Client: The target is a Roadblock/LAMTOR2 domain-containing protein: MAKIDDVMQEFLNNVDEVLMSMIVNLDDAIPITGHTTDESIDVTVPLAFLTEVARKAMSATENAGLGACEDVLLTTSDHFIIIRIIPNSNYVHIVVLTRKGNWGVTKILMGKFAPKFREALP

The starting antibody Fv, numbered sequentially along each chain, is: VH: EVHLVESGGGLVQPGRSLRLSCAASGFSFSNYRMHWVRQAPGKGLEWVSDISVSGSKTGYADSVKGRFTVSRDNAKNSLYLQMNSLRGEDTAIYYCAKLVIFIGDGRYERMDVWGQGTTVTVSS VL: DIQMTQSPILLSASVGDRVTITCRASQSISTKLNWYQQRTNGSPRLLIYAASNLQSGVPSRFSGSGSGTDFTLTINSLQPDDEADYYCQQSYRSSPRTFGAGTRLEIK

Folding the sequences together gives this model.
């Protein structure tokens, strides 16, 4: 657990405008590690919905014969939301950025960090 | 390398003002809540103030409330403390610190990086 | 406010000793307790977070334990560089965040 926290801090040192960054179990939407900017925000509700989006994206690409889903980008009026499926695991990396954030750079870095997170997972 | 560098301390008379700065480098300043903590000569650590990542939410210790104002400029990677109506009891080394919020089986906080401090002396 | 009571106030020990510093909270704070080291003329340095987690870069001879109201920092095989003041800090309540009064560890 302390090691996955170190990987998260290393990731966060390379990405600006992060409101939330979580490693989340796909089955129960419970984060194993995470960062948030507002300690009063209830992350449970959004994580349940975002993990469902990830599961649906994975199912859609598999059923369509398009290969394994790697990530999902949601662009809303206020935020960028990036969901990275961590290969060979039951976990996803979810990042929420302000609209000032660079979602392209963030997506690339989430990909680079996925193996580091995978090695730190239980 | 992660650094926090405080500046703006000095010798001032009671009732005067000072503005402290904390320059951040080597990390994404806009991702983190920031804190001011002070230490009077020969005494322990005392929390002074904190500020949210956007600067929209601030907190103050009762001893400084109404006299001190914390602010930040994320474009300049800088944290500030405006100290008005200074008193002798404000004499201290002032540190800025980066707050990390860790989510596990609950929410946890830690001040993982501290600056070197800047000394404020309030004396007649 | 949550009061944090450290003991002892002053501790004297020799290189190689095992030392224990305690911290007691005035109410339950679960495991939301941090330990900091401050060497003479130095800045505070995070050692332990969430009662028992070792901060990256801190030697494994430091360890923390406890939950609820009673917490312990242990230094195994004391080294000369461990001469410092040690502070506990509760992270259960944010306004105000409170520190213990400190424990001075002297190496003699």
């Amino acid at each position: 657990m302390a090691k996955i926290d170190d990987v998260m801090q290393e990731f966060l040192n390379n990405v600006d405008e992060v409101l939330m960054s979580m490693i989340v179990n796909l089955d129960d939407a419970i984060p194993i590690t995470g960062h948030t900017t507002d300690e009063s925000i209830d992350v449970t509700v959004p994580l349940a919905f975002l993990t469902e989006v990830a599961r649906k994206a994975m199912s859609a690409t598999e059923n369509a014969g398009l290969g394994a889903c790697e990530d999902v980008l949601l662009t809303t009026s206020d935020h960028f939301i990036i969901i990275r499926i961590i290969p060979n695991s039951n976990y996803v990396h979810i990042v929420v950025l302000t609209r000032k954030g660079n979602w392209g750079v963030t997506k690339i870095l989430m990909g680079k960090f996925a193996p580091k997170f995978r090695e730190a997972l239980p | 390398e992660v650094h926090l560098v405080e500046s703006g301390g000095g010798l001032v008379q009671p009732g005067r003002s000072l503005r402290l700065s904390c320059a951040a480098s080597g990390f994404s300043f806009s991702n983190y809540r920031m804190h001011w903590v002070r230490q009077a000569p020969g005494k322990g650590l005392e929390w002074v103030s904190d500020i949210s990542v956007s600067g929209s939410k601030t907190g103050y210790a009762d001893s400084v409330k109404g006299r001190f104002t914390v602010s930040r400029d994320n474009a300049k990677n800088s944290l500030y403390l405006q100290m008005n109506s200074l008193r002798g009891e404000d004499t201290a080394i002032y540190y800025c610190a980066k707050l990390v919020i860790f989510i596990g089986d609950g929410r946890y906080e830690r001040m993982d990086v501290w600056g070197q401090g800047t000394t404020v002396t309030v004396s007649s | 406010d949550i009061q944090m009571t450290q003991s002892p106030i002053l501790l004297s020990a020799s290189v190689g000793d095992r030392v224990t510093i305690t911290c007691r909270a005035s109410q339950s704070i679960s495991t939301k307790l941090n330990w900091y080291q401050q060497r003479t003329n130095g800045s505070p340095r995070l050692l332990i977070y969430a009662a028992s987690n070792l901060q990256s870069g801190v030697p494994s001879r430091f360890s923390g334990s406890g939950s609820g109201t009673d917490f312990t920092l242990t230094i195994n095989s004391l080294q000369p560089d461990d001469e410092a003041d040690y502070y506990c800090q509760q992270s259960y309540r944010s306004s105000p965040r409170t520190f213990g009064a400190g424990t001075r560890l002297e190496i003699k």

Consultant: All structures and binding outcomes here are computed rather than measured.

Client: VH Ser30, in CDR-H1, only grazes target Asp16 and Glu17. True or false: Ser30→Thr strengthens binding.

Consultant: True, predicted binding improves, and this variant becomes the reference. Thr30 hydrogen-bonds to the backbone of target Glu17, while VH Arg107 loses its backbone hydrogen bond to target Glu39. Threonine's added methyl probably helps hold the hydroxyl facing the target loop.

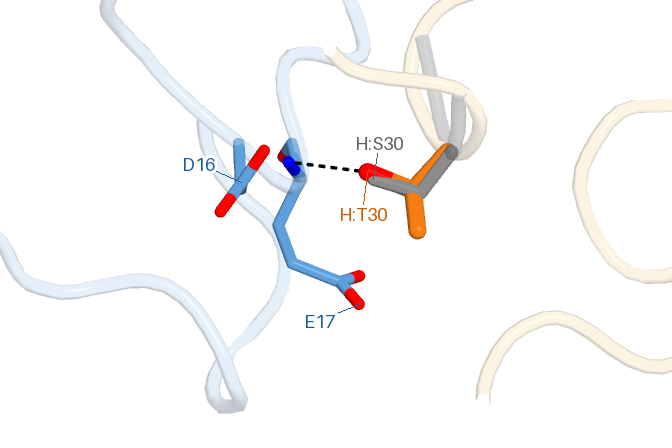
VH Ser30→Thr beside target Asp16 and Glu17, with the old side chain gray, the new one orange and target residues blue. Dashes in these pictures mark polar contacts in a single prediction; a bond that most other predictions lack is treated as absent in the text.

Client: VH Asn31 hydrogen-bonds to the backbone of target Leu12, Val15, Glu17 and Val18, and its own backbone bonds to His35. VH Ser52, in CDR-H2, has no stable contact. What is your estimate for Asn31→Met/Ser52→Tyr?

Consultant: Much weaker binding, by this estimate, with no reliable bound arrangement. Methionine cannot reproduce the amide's hydrogen bonds, a plausible cause, though the bulky tyrosine may also contribute.

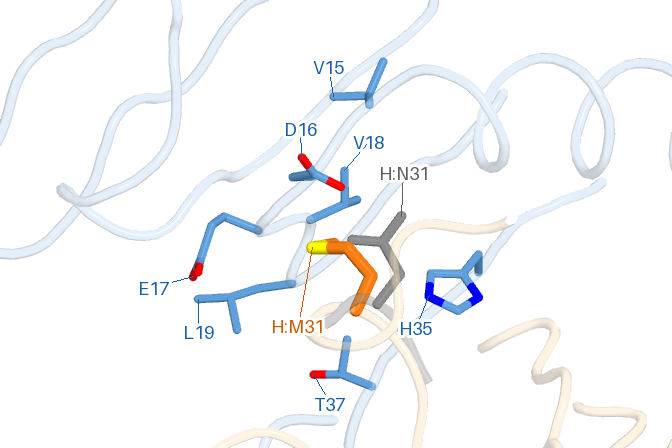
VH Asn31→Met, overlaid on the reference pose, near target Val15, Glu17, Val18 and His35.

Client: In CDR-H3, VH Lys98 brushes target Gln9. VH Ile103 lies against target Met22, Gly34 and Thr36, pairing backbones with Gly34. Does Lys98→Leu/Ile103→Glu make a weaker binder?

Consultant: Yes, far weaker in the prediction, which finds no convincing complex. Burying a charge against that largely nonpolar patch would be costly, but the two replacements cannot be separated.

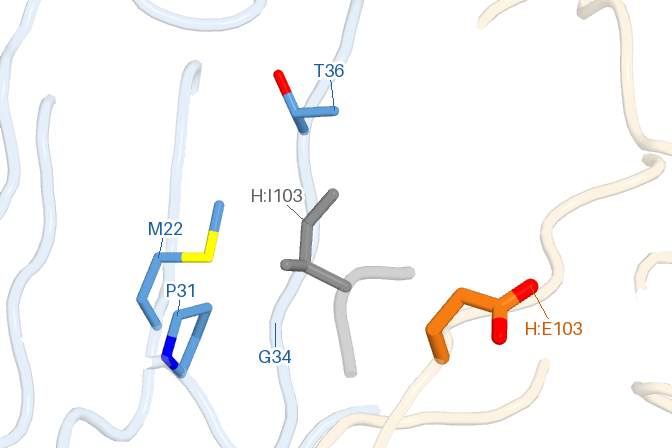
VH Ile103→Glu, overlaid on the reference pose, with target Met22, Pro31, Gly34 and Thr36.

Client: VH Val53, in CDR-H2, rests against target Thr37. Is the binder improved by Val53→Ile?

Consultant: It appears not; predicted binding worsens. Isoleucine meets the same threonine and gains no new partner. Valine may already fill the space, although the contacts alone don't explain the decline.

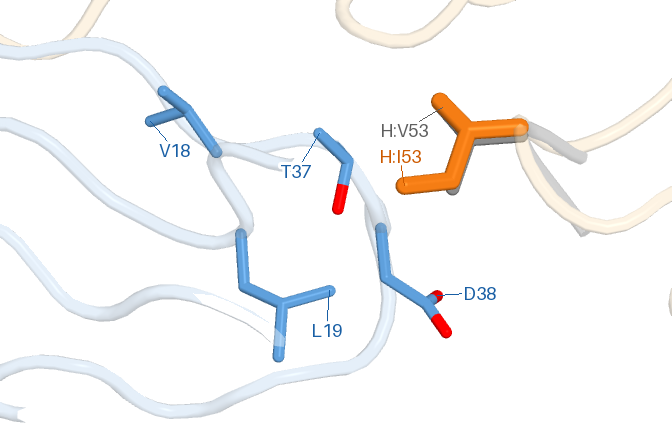
VH Val53→Ile with target Val18, Leu19, Thr37 and Asp38.

Client: VL Leu54 and Gln55, in CDR-L2, have no lasting target contact. Is the Leu54→Val/Gln55→Tyr variant a poorer binder than the reference?

Consultant: No, it is predicted to bind better, and both replacements carry forward. The Val54 backbone hydrogen-bonds to target Lys3, Tyr55 finds no steady partner, and VH Phe102 loses contact with target Asp5. A small shift of the loop could be responsible, but neither replacement can be credited alone.

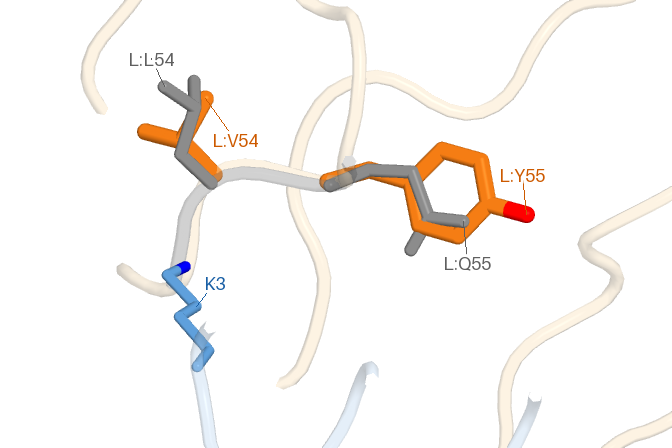
VL Leu54→Val/Gln55→Tyr near target Lys3.

Client: VH Thr30 sits against target Glu17 and bonds to its backbone, while VH Val100, in CDR-H3, touches target Gln9. True or false: Thr30→His/Val100→Gln strengthens binding.

Consultant: False; predicted binding gets much weaker, and no dependable pose emerges. Histidine removes the hydroxyl, and glutamine brings a longer, polar side chain beside the target helix. Either might disrupt the fit.

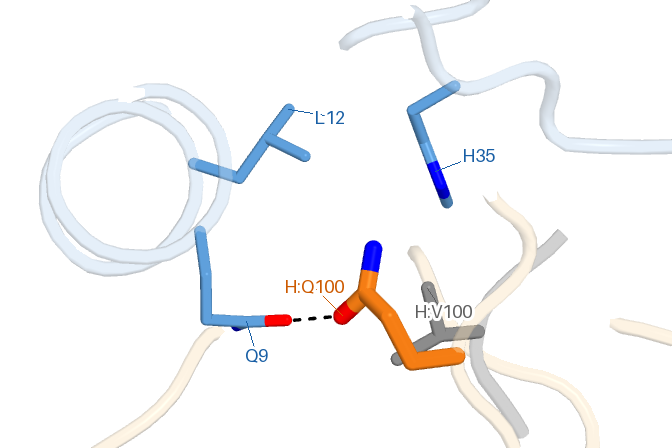
VH Val100→Gln with target Gln9, Leu12 and His35.

Client: Would you estimate that VH Thr30→Ser, at that same contact with target Glu17, strengthens, weakens or preserves binding?

Consultant: Weakens, by this estimate. Serine goes back to skimming target Asp16 and Glu17, without the hydrogen bond. A hydroxyl alone seems insufficient, which supports a role for threonine's methyl in orienting it.

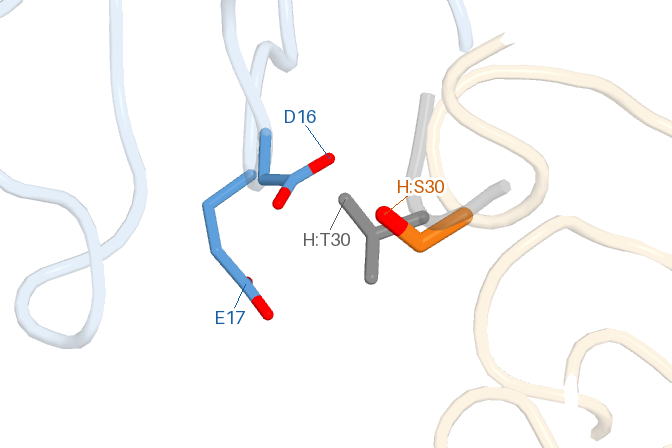
VH Thr30→Ser beside target Asp16 and Glu17.

Client: VH Ser28, in CDR-H1, hydrogen-bonds to target Asp16 and to the backbone of Leu12, Asn13 and Val15. Does Ser28→Asn weaken binding?

Consultant: Yes, the modelled loss is large. Asparagine still bonds to Val15 and Asp16 and touches Asn13, but the backbone bonds to Leu12 and Asn13 disappear. New contacts from VH Ile103 to target Val43 and VL Ser56 to target Asp6 don't compensate. The end of this helix probably accommodates a small hydroxyl better than an amide.

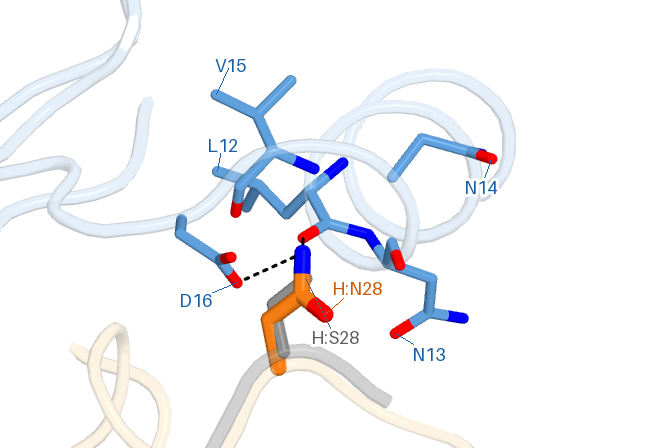
VH Ser28→Asn with target Leu12, Asn13, Val15 and Asp16.

Client: In the reference, VH Thr30 holds target Glu17 and VH Val100 meets target Gln9. Is Thr30→Tyr/Val100→Ser an improvement?

Consultant: It appears not; predicted binding worsens sharply, leaving no trustworthy pose. Tyrosine's hydroxyl is probably too far out to mimic threonine's, and serine gives up nonpolar bulk. With both positions changing together again, the cause stays uncertain.

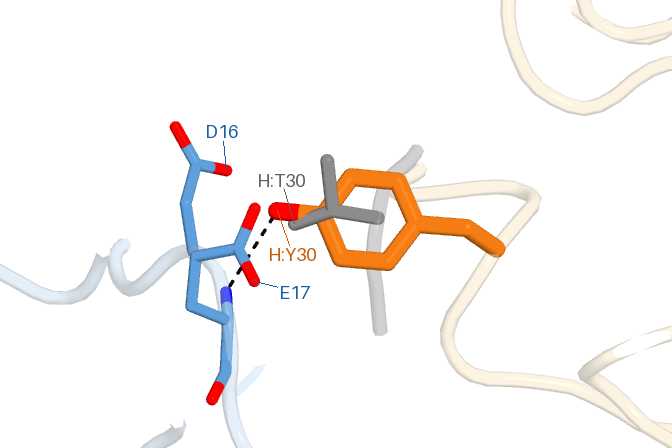
VH Thr30→Tyr beside target Asp16 and Glu17.

Client: VH Glu109, in CDR-H3, makes no steady contact, though it lies near target Glu39 in the starting design. Is the Glu109→Ser variant a poorer binder?

Consultant: No, a better one in the prediction, and it becomes the reference. Ser109 touches and hydrogen-bonds to Glu39. VH Ile101 gains contact with target Asp38 and Glu39, and VH Arg107 bonds to the backbone of target Ile41, while VH Val100 leaves target Gln9. Removing a repelling negative charge likely lets CDR-H3 settle against this acidic loop.

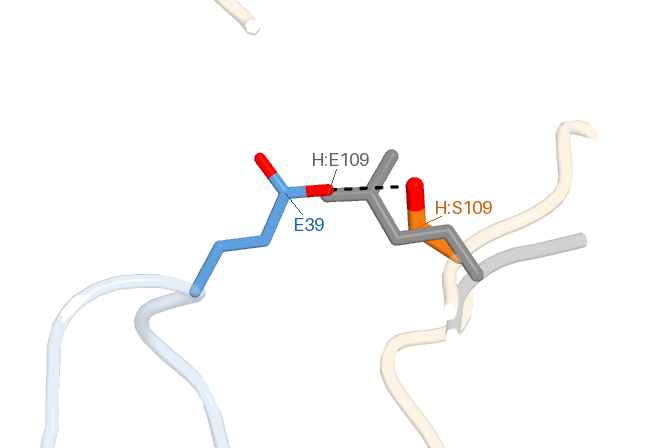
VH Glu109→Ser beside target Glu39.

Client: VH Arg107, also in CDR-H3, lies along target Glu39 and hydrogen-bonds to the backbone of Glu39 and Ile41. True or false: Arg107→Ile strengthens binding.

Consultant: True, computed binding improves, so Ile107 joins the reference. It nestles against Glu39 and Ile41, while VH Ile103 loses contact with target Thr36. Arginine forms no salt bridge here despite the nearby acids, so a compact hydrophobic contact may be worth more than hydrogen bonds from a long, flexible side chain.

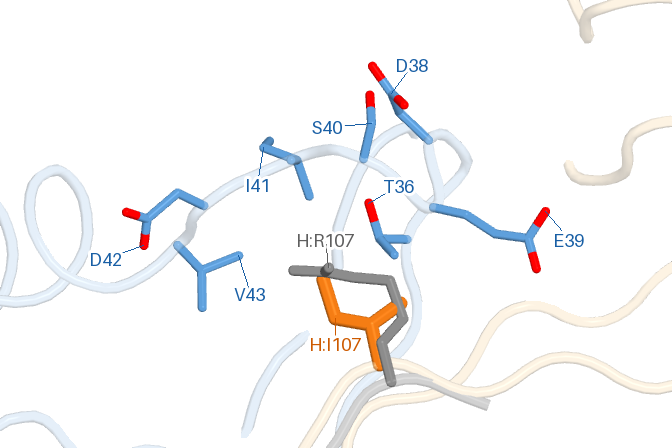
VH Arg107→Ile with target Asp38, Glu39, Ser40 and Ile41.

Client: VH Ser54, in CDR-H2, has no regular partner. VH Ile103 covers target Met22, Pro31 and Gly34. What do you estimate for Ser54→Asp/Ile103→Val?

Consultant: Binding is roughly preserved, by this estimate, and the reference stays. Asp54 remains unengaged, while valine keeps those contacts and the backbone bond to Gly34. The patch seems to accept a smaller branched hydrophobic residue.

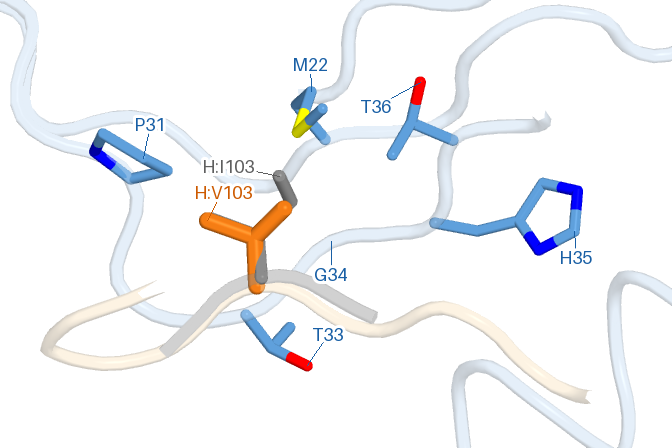
VH Ile103→Val with target Met22, Pro31, Gly34 and Thr36.

Client: VH Ile103 occupies that same patch, and its CDR-H3 neighbor Asp105 has no stable target contact. Does Ile103→Val/Asp105→Ser make a weaker binder?

Consultant: No, predicted binding is essentially unchanged, so neither is adopted. Valine again keeps isoleucine's contacts, and Ser105 gains none. Removing this negative charge offers no evident benefit, perhaps because it doesn't engage the target.

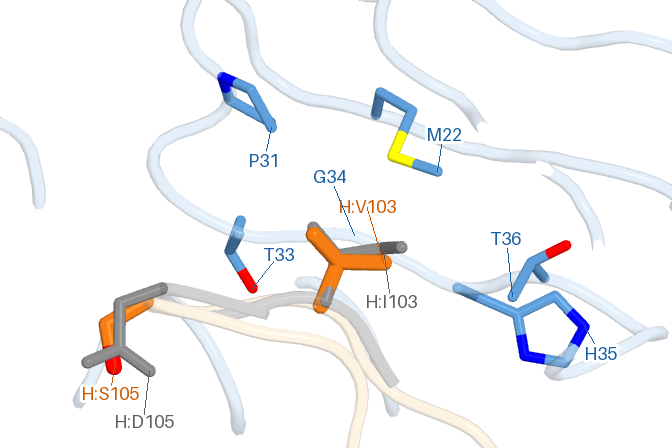
VH Ile103→Val/Asp105→Ser with target Met22, Pro31, Gly34 and Thr36.

Client: VH Asn31 still bonds to the backbone of target Leu12, Val15, Glu17 and Val18. Is the binder improved by Asn31→Thr?

Consultant: It appears not; modelled binding is far worse. Threonine touches Glu17 and Val18 but loses all those hydrogen bonds, as well as the one to target His35. VH Ser28 and Thr30 rearrange their contacts, and a new salt bridge from VH Arg33 to target Asp38 brings no rescue. The amide's reach, and its ability to both donate and accept, probably suit this loop closely.

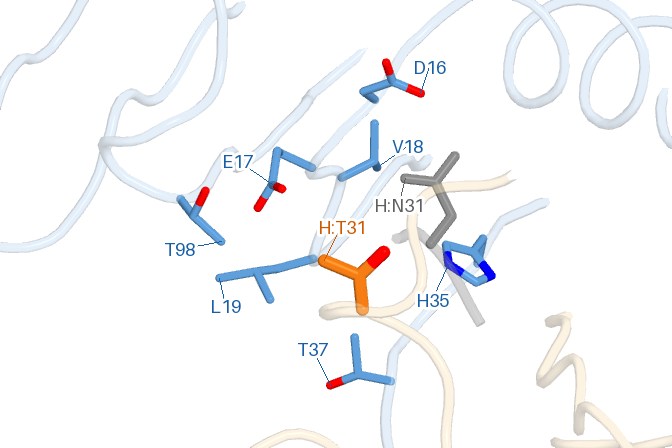
VH Asn31→Thr with target Asp16, Glu17, Val18 and His35.

Client: VH Tyr32, in CDR-H1, leans on target His35, and VH Arg110, in CDR-H3, just reaches target Met1. Is the Tyr32→Leu/Arg110→Trp variant a poorer binder?

Consultant: Yes, it is expected to be much poorer. Leucine hardly reaches His35, and tryptophan makes no lasting contact. CDR-H3 contacts also shift, with VH Ile101 leaving target Asp38. Losing the aromatic ring against histidine is a plausible cause, though Trp110 may share responsibility.

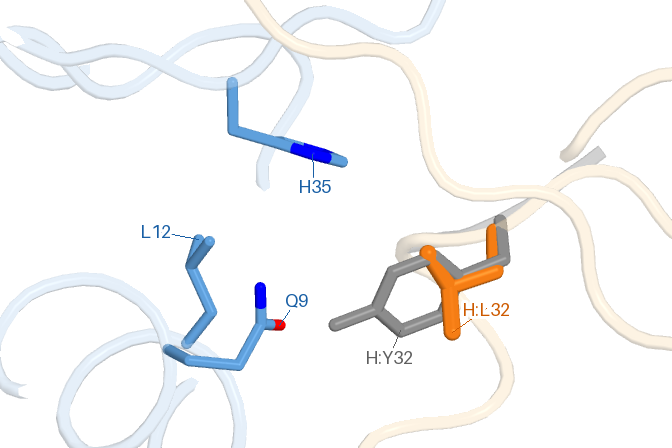
VH Tyr32→Leu with target Gln9, Leu12 and His35.

Client: The reference has VH Tyr32 against target His35, and VH Ile107 against target Glu39 and Ile41. True or false: Tyr32→Lys/Ile107→Arg strengthens binding.

Consultant: False; predicted binding falls steeply. Lysine trades the His35 contact for a hydrogen bond to target Gln9. Arginine recovers its earlier backbone bonds, but VH Ile101 loses its backbone pairing with target Thr36. Arginine is already the less favored choice at 107, and losing the ring at 32 probably adds to the cost.

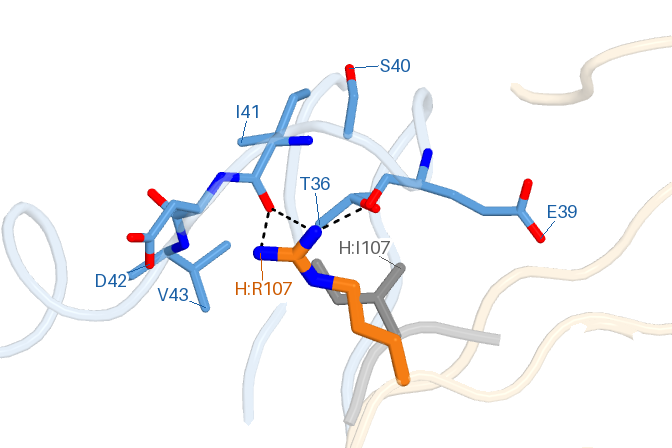
VH Ile107→Arg with target Thr36, Glu39, Ile41 and Val43.

Client: VH Phe102, in CDR-H3, only brushes target Gly34. Would you estimate that Phe102→Leu strengthens, weakens or preserves binding?

Consultant: Preserves it, by this estimate, and the reference stands. Leucine lightly touches target Asp5, Thr33 and Gly34. VH Ile103 gains target His35 and Thr36, while VH Ile101 loses Asp38. The ring seems to contribute little here.

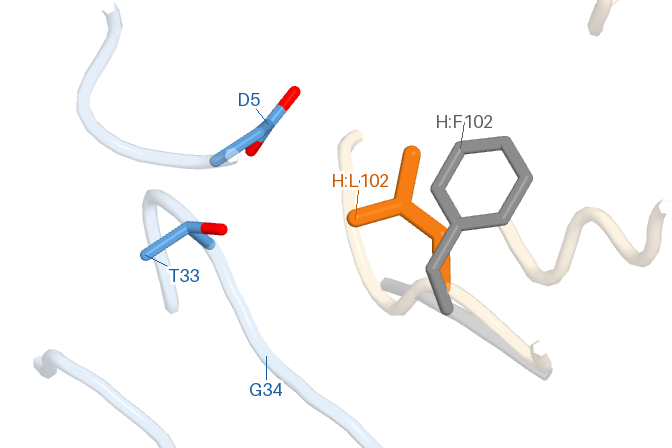
VH Phe102→Leu with target Asp5, Thr33 and Gly34.

Client: Which design comes out best overall?

Consultant: The one combining VH Ser30→Thr/Arg107→Ile/Glu109→Ser with VL Leu54→Val/Gln55→Tyr. It is predicted to bind far better than the start, with a confidently modelled interface.

Its sequence is: VH: EVHLVESGGGLVQPGRSLRLSCAASGFSFTNYRMHWVRQAPGKGLEWVSDISVSGSKTGYADSVKGRFTVSRDNAKNSLYLQMNSLRGEDTAIYYCAKLVIFIGDGIYSRMDVWGQGTTVTVSS VL: DIQMTQSPILLSASVGDRVTITCRASQSISTKLNWYQQRTNGSPRLLIYAASNVYSGVPSRFSGSGSGTDFTLTINSLQPDDEADYYCQQSYRSSPRTFGAGTRLEIK

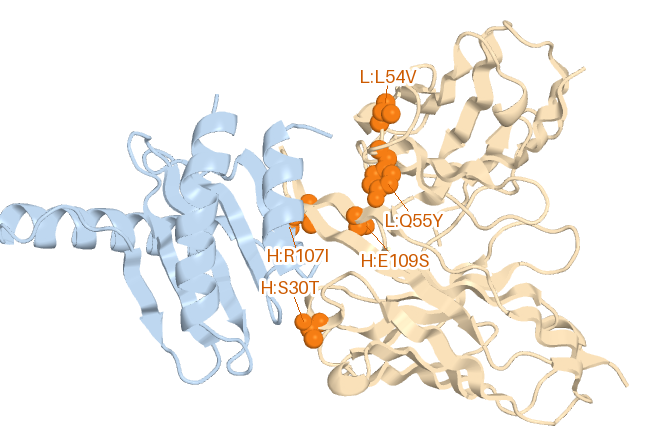
The final complex, with the target pale blue, the binder pale orange and side chains that differ from the start as orange spheres.

Client: What does this target want from a binder?

Consultant: The predictions favor precisely sized polar side chains against the target segment from Leu12 to Val18: serine at VH 28, threonine at VH 30 and asparagine at VH 31. Even conservative replacements there lower predicted binding. Tyrosine at VH 32 appears to suit target His35, though that rests on paired replacements, and valine beats isoleucine at VH 53 against target Thr37.

In CDR-H3, they favor branched hydrophobic residues. VH Ile101 and Ile103 pair backbones with target Thr36 and Gly34, with valine apparently tolerated at 103, and VH Ile107 covers target Glu39 and Ile41. Glu39 also takes a hydrogen bond from VH Ser109 and a salt bridge from VL Arg97. The VL Val54/Tyr55 pair is favored, though its mechanism is unclear.

The predictions argue against an acid facing target Glu39, arginine at VH 107 and, less certainly, a charge against target Met22 or large rings at VH 30. Above all, they disfavor disturbing the hydrogen bonds between CDR-H1 and the target backbone.